# Side-chain changes in a minibinder against a Carnobacterium YolD-like protein

The target is a YolD-like family protein from Carnobacterium.

Target sequence: MENYFAEKQTRAFNFLQKKLLVGNTKPSLKILPQMPENQIRFFLNQAYEQRKAIIIQINKTKHILNVNEQIGLLRYSPLDQNRAILESRKDNTVHMIALQDIRYIRLAD

Starting binder sequence: MEEEEELEDLKILIRFLEEILRERYKDSEYQQKELDKYFEQLKKAKSAEEKRRILEELAKRFGFELEIDGGTIVIKLPNKNNHPPEYQVAQ

All structures and binding effects described here are computed predictions, not experimental findings.

1. T72E changes the binder's second strand, where Thr72 rests against target Ile97. The mutant is predicted to perform far worse than the incumbent, the starting design. Glu72 hydrogen-bonds to target His95 but leaves Ile97, and the binder shifts. A long, charged side chain probably covers that hydrophobic residue poorly.

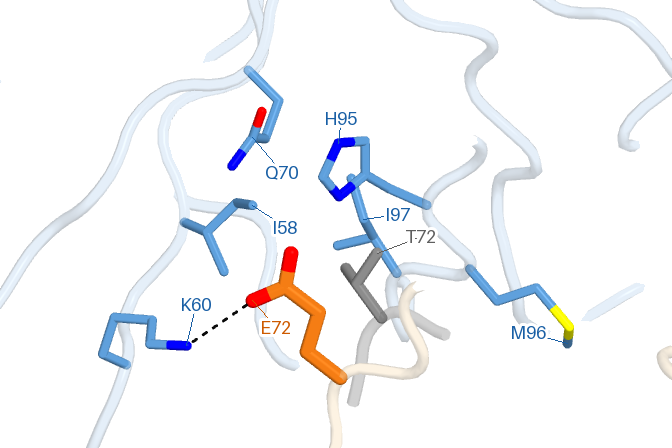
T72E near target His95, Met96 and Ile97, with the old side chain (gray) overlaid on the new pose, the new one orange and target residues blue. Only one of the repeated predictions is pictured each time, with dashes for its possible hydrogen bonds; some don't hold up in repeat predictions, and the text doesn't count them.

2. E19V replaces a glutamate in the binder's first helix that lies against target Tyr76. In this model, the change appears to leave the binder worse at binding. Val19 still meets Tyr76, but binder Ile20 loses target Val94. Branching so near the backbone may nudge the helix out of place.

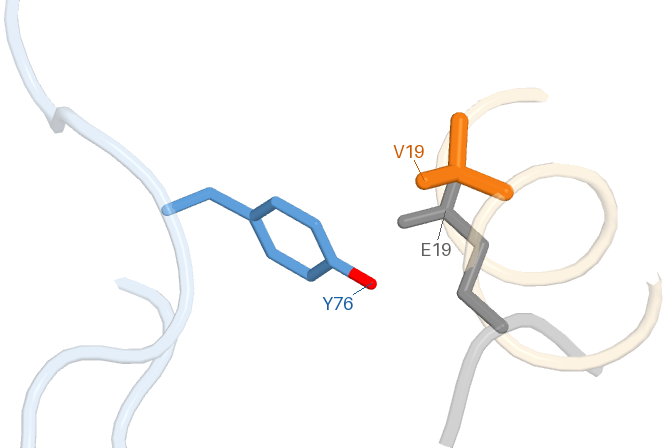
E19V with target Tyr76.

3. K60M alters the binder's third helix, where Lys60 has no lasting contact with the target. The mutant's predicted grip is looser than before. Met60 makes no lasting contact either, and although the binder shifts and its Leu77 gains target Asn92, the contacts do not explain the loss.

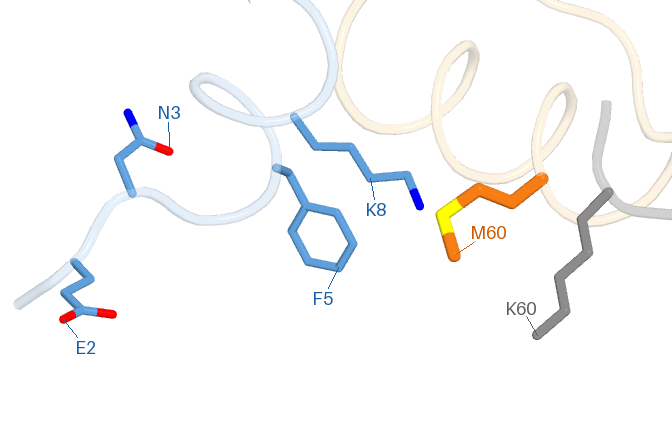
K60M with target Glu2, Asn3, Phe5 and Lys8.

4. G71Y adds a ring to a binder loop whose glycine only grazes target Met96 and Asp101. The modelled complex seems far more loosely bound. Tyr71 forms a backbone hydrogen bond with target Ala98 and meets Gln100, but binder Thr72 loses target Ile97. The bulk plausibly displaces the start of the strand.

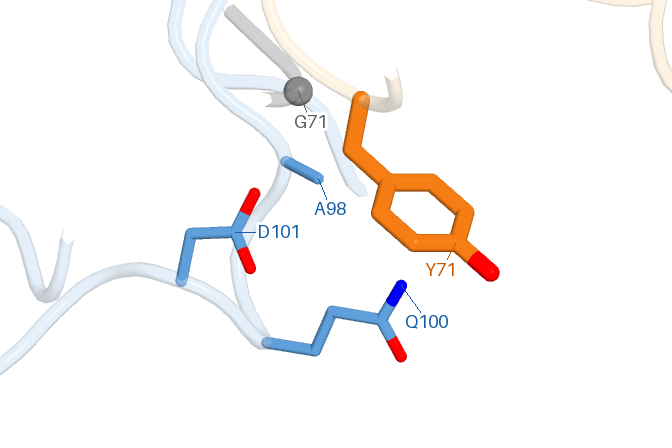
G71Y with target Ala98, Gln100 and Asp101.

5. E19P/I20V changes adjacent binder residues: Glu19 touches target Tyr76, while Ile20 touches Arg75, Tyr76 and Val94 and makes a hydrogen bond to Tyr76 involving the backbone. Against the incumbent, the mutant loses heavily on predicted affinity. Pro19 leaves the target, and Val20 keeps only its packing with Tyr76. Proline may distort the helix and valine may be too short, but their effects cannot be separated.

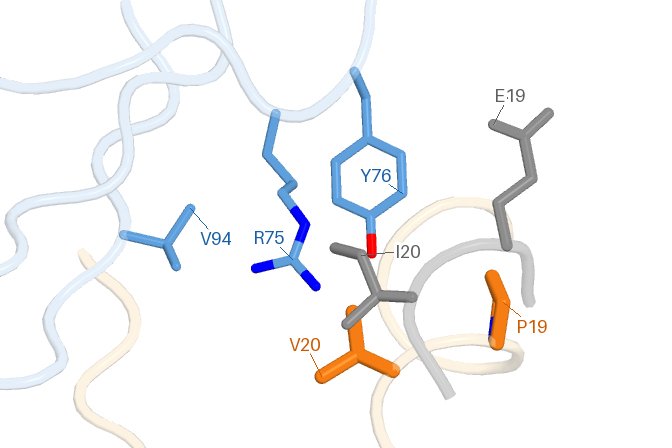
E19P/I20V with target Arg75, Tyr76 and Val94.

6. K60Q/G70A changes binder Lys60, which stays clear of the target, and loop residue Gly70, which brushes the target's own Lys60. Afterwards, the computed affinity is much lower. Neither new residue holds a contact, and binder Ile20 loses its packing with target Tyr76. The loop may need glycine's flexibility, though either change could be responsible.

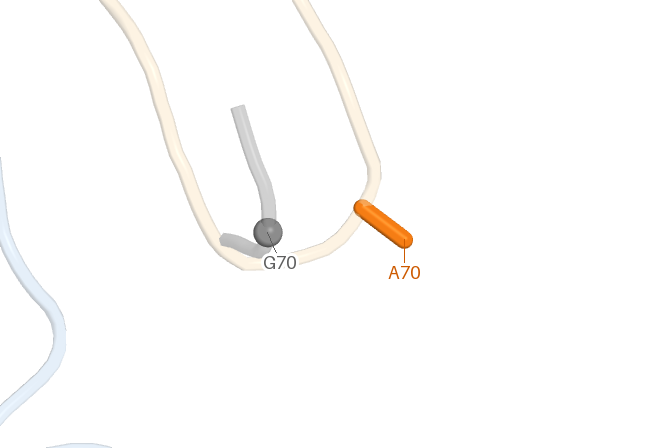
G70A, with the old binder overlaid on the new pose and no target residue near enough to draw.

7. I75M alters a residue of the binder's second strand that pairs, backbone to backbone, with target Val94. The mutant is expected to perform worse than the incumbent. Met75 keeps the pairing and adds packing with Val94, but binder Leu13 loses target Met96. Isoleucine's shape may seat strand and helix together better.

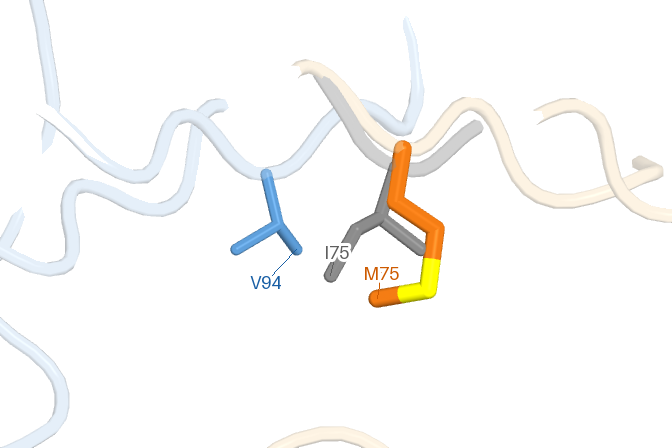
I75M with target Val94.

8. F64M replaces a binder loop phenylalanine that makes no persistent target contact. In this model, the change appears to weaken binding. Met64 also stays off the target, while the binder shifts and its Gly71 gains a backbone hydrogen bond to target Arg83. The cause is unclear; the ring may support the binder's own fold.

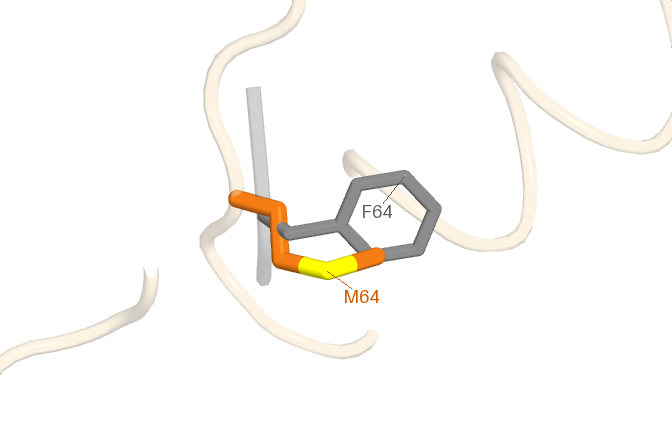
F64M, with no target residue within drawing range.

9. E19G removes the binder side chain lying against target Tyr76. The predicted grip is about as tight as before. Gly19 scarcely reaches Tyr76, so the glutamate seems dispensable here, and valine's earlier penalty more likely reflects its shape than the lost charge.

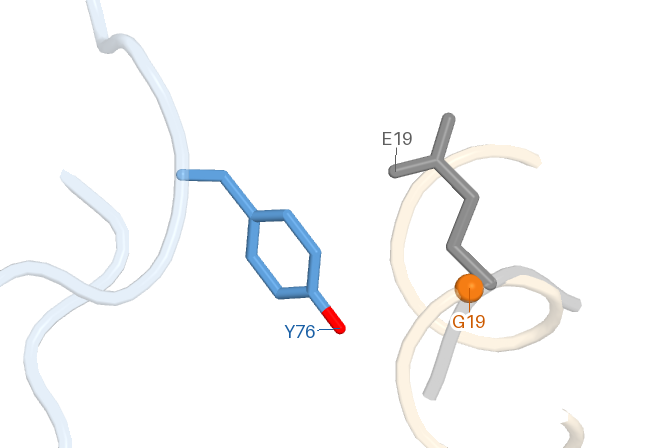
E19G with target Tyr76.

10. K76L changes the binder's second strand where Lys76 leans on target Thr93. The modelled complex seems more tightly bound, and this mutant becomes the incumbent. Leu76 keeps that contact as the binder resettles, its Val74 also reaching Thr93 and its Asp69 hydrogen-bonding to target Asn68. An uncharged leucine may fit better against the threonine's methyl group.

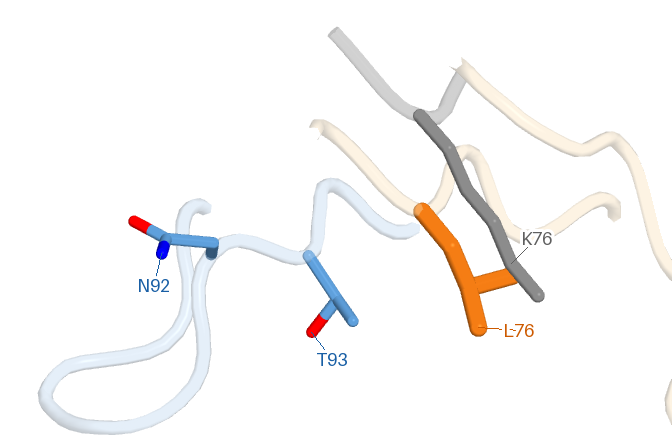
K76L with target Asn92 and Thr93.

11. E56R/I75V reverses a charge in the binder's third helix, at a position without stable target contact, and shortens Ile75, which now both pairs with and nestles against target Val94. The mutant loses badly to the incumbent on predicted affinity. No reliable binding arrangement emerges, so new contacts cannot be read, and this mutant alone cannot apportion the blame.

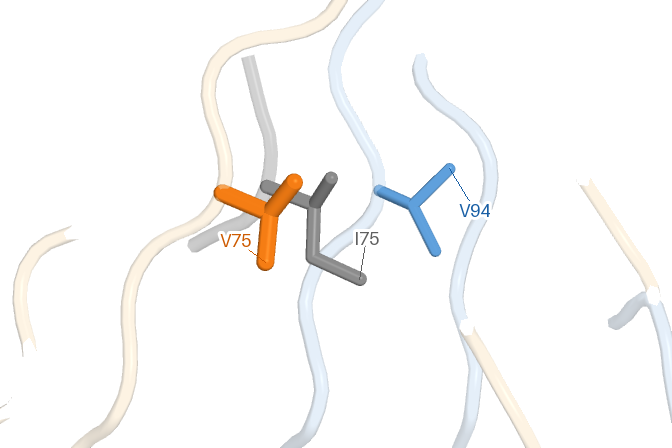
I75V with target Val94, the mutant overlaid on the earlier design's pose.

12. R15H/G71Y changes binder Arg15, a first-helix residue that skims target Gln81, and Gly71, which skims target Met96 and Asp101. The computed affinity is much lower. His15 holds no contact, Tyr71 meets target Lys60 and Asp101, and binder Thr72 loses target His95 and Ile97. This echoes G71Y alone, suggesting the same displacement, though R15H may contribute.

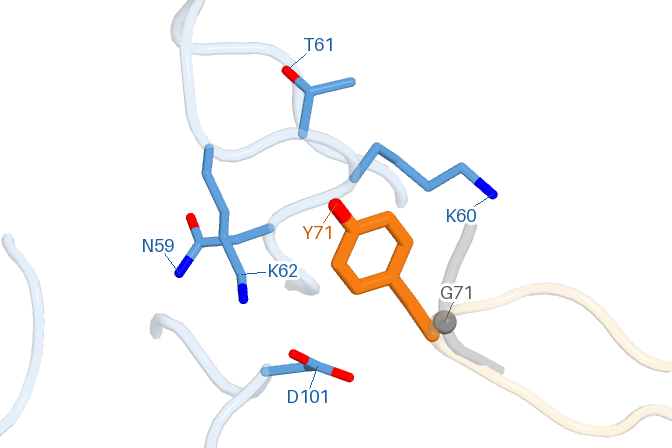
G71Y with target Asn59, Lys60, Thr61, Lys62 and Asp101.

13. K80W puts a large aromatic group on a binder loop where Lys80 has no regular target partner. The mutant is predicted to perform far worse than the incumbent. Trp80 finds no partner either, and binder Phe16, Ile20 and Asp69 lose target Gln81, Val94 and Asn68, respectively. The effect appears indirect, perhaps through a reshaped loop.

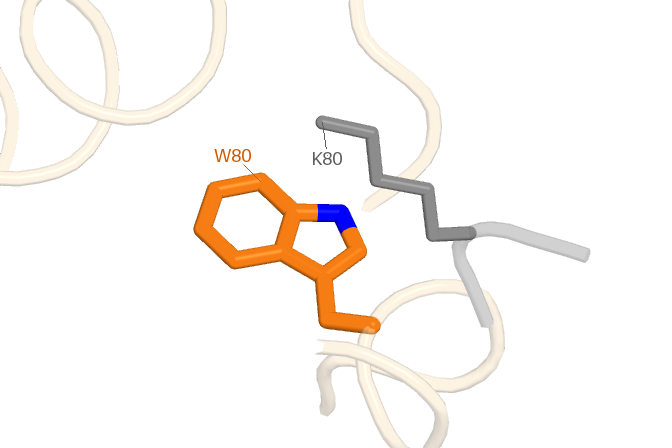
K80W, with the old binder overlaid on the new pose and no target residue nearby.

14. I75V, now alone, trims a methylene from the binder residue paired with target Val94. In this model, it appears to leave the binder far worse at binding. Again the complex cannot be placed with confidence, so this change could by itself account for the result of E56R/I75V. With methionine also disfavored, the site seems to need isoleucine's particular size and shape.

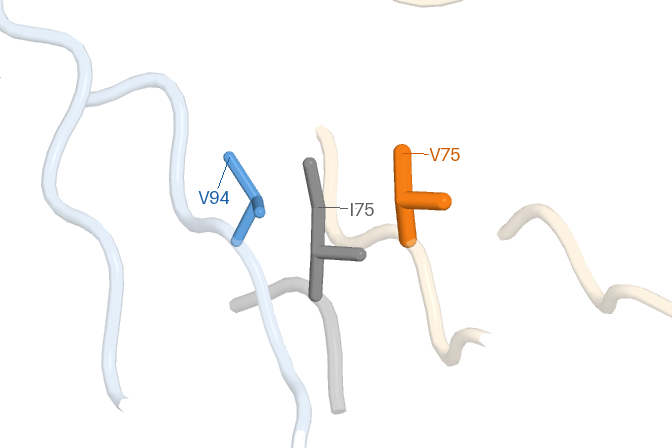
I75V with target Val94.

15. M1S/N79G changes the binder's first residue, which has no settled target contact, and loop residue Asn79, which lightly touches target Asn92. The predicted grip is tighter than before, and both changes join K76L in the incumbent. Ser1 and Gly79 contact the target no more than their predecessors, but binder Ile12 gains target Gln81 and binder Ile68 gains target Glu2. Glycine may relax the loop, although neither change can be credited separately.

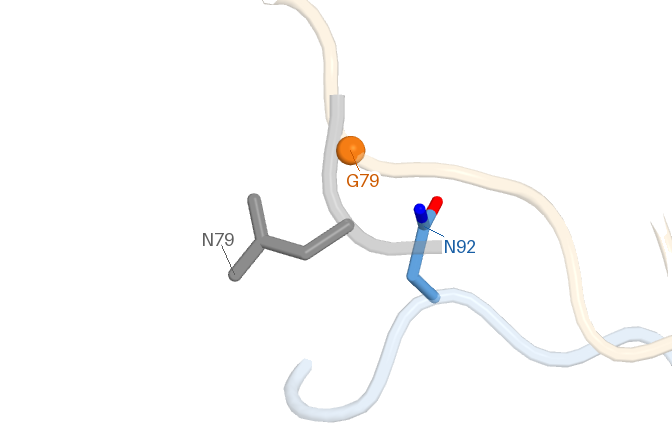
N79G with target Asn92.

16. V74T adds polarity to the binder's second strand, where Val74 sits against target Met1, Thr93 and His95. The modelled complex seems far more loosely bound. Thr74 keeps His95 and hydrogen-bonds to it but loses the others, while binder Glu2 and Glu6 part from target Arg11, Tyr4 and Lys8. The hydroxyl is probably a poor exchange for nonpolar packing.

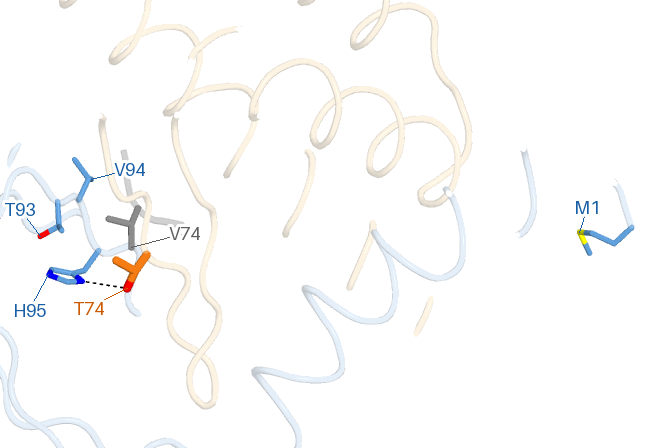
V74T with target Met1, Thr93, Val94 and His95.

17. D9N neutralizes an aspartate in the binder's first helix that forms a salt bridge with target Arg83. Against the incumbent, the mutant loses by a wide margin on predicted affinity. Asn9 retains only a hydrogen bond to Arg83, and binder Glu2 and Glu6 again lose their target partners. Since the two side chains are similar in size, charge is the likely requirement.

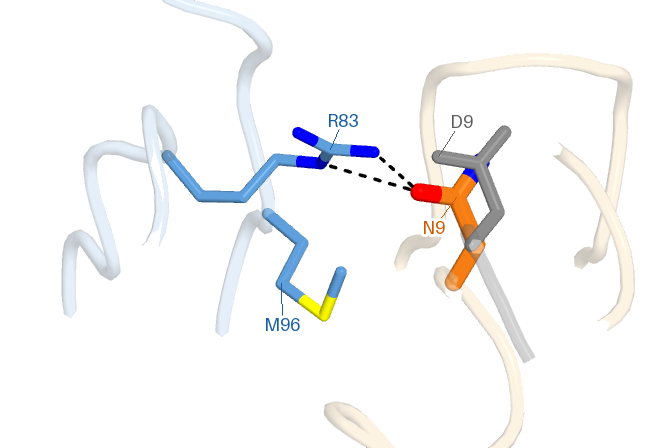
D9N with target Arg83 and Met96.

18. D69E lengthens an acid on the binder's first strand that touches target Met1, hydrogen-bonds to Asn68 and forms a salt bridge with target Lys60. The computed affinity is lower. Glu69 keeps Met1 and Asn68 but loses the bridge, and binder Ile20 loses target Arg75. The extra methylene probably misplaces the charge.

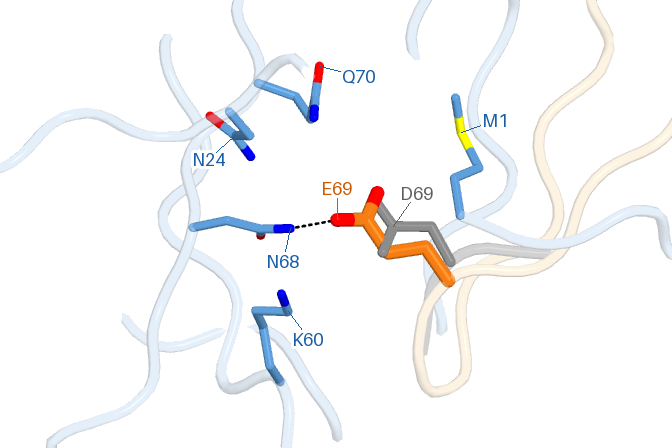
D69E with target Met1, Lys60 and Asn68.

19. I12L moves the branch point of a residue in the binder's first helix that contacts target Gln81, Arg83 and Met96. The mutant is predicted to outperform the incumbent and replaces it. Leu12 keeps Gln81 and Met96 and exchanges Arg83 for Tyr76 and Ile85. Nearby contacts rearrange, with binder Arg15 gaining target Tyr76, Phe16 trading target Gln81 for Arg75, and Ile20 losing target Val94. Leucine suits helices and seems to reach further across this largely hydrophobic patch.

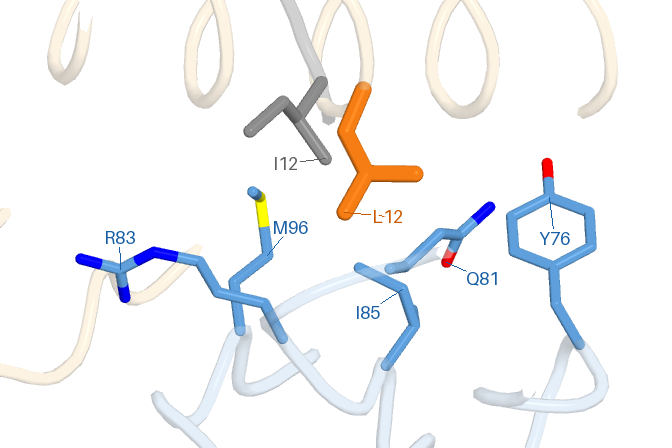
I12L with target Tyr76, Gln81, Arg83, Ile85 and Met96.

The best design overall carries M1S/I12L/K76L/N79G. It is predicted to bind far better than the starting design, with a confidently modelled interface.

Final binder sequence: SEEEEELEDLKLLIRFLEEILRERYKDSEYQQKELDKYFEQLKKAKSAEEKRRILEELAKRFGFELEIDGGTIVILLPGKNNHPPEYQVAQ

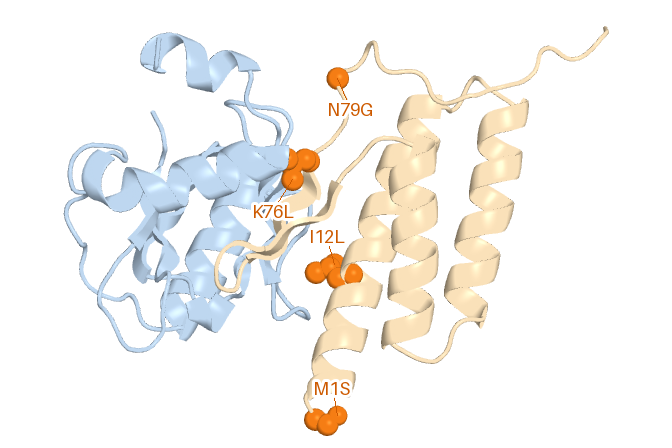
The final complex, with the target pale blue, the binder pale orange and side chains that differ from the start as orange spheres.

The predictions favor a binder that lays a strand alongside the target's, with backbone hydrogen bonds from binder Ile73, Ile75 and Leu77 to target Met96, Val94 and Asn92. Along this strand they favor threonine at 72 against target Ile97, valine at 74 against His95, isoleucine at 75 against Val94 and leucine at 76, near Thr93.

On the binder's first helix, they favor hydrophobic Leu12, Leu13 and Phe16 covering target Tyr76, Ile85, Val94 and Met96, with Ile20 beside target Arg75. Position 19 tolerates glycine, although the retained glutamate finally forms a salt bridge with Arg75. Aspartates are preferred at binder positions 9 and 69, opposite target Arg83 and Lys60.

The predictions disfavor bulk at binder position 71, a neutral residue at 9, a longer acid at 69, valine at 19 or 75, and trading the strand's packing for side-chain hydrogen bonds to target His95. They also counsel caution at binder Lys60, Phe64 and Lys80, where substitutions weaken modelled binding without any lasting target contact.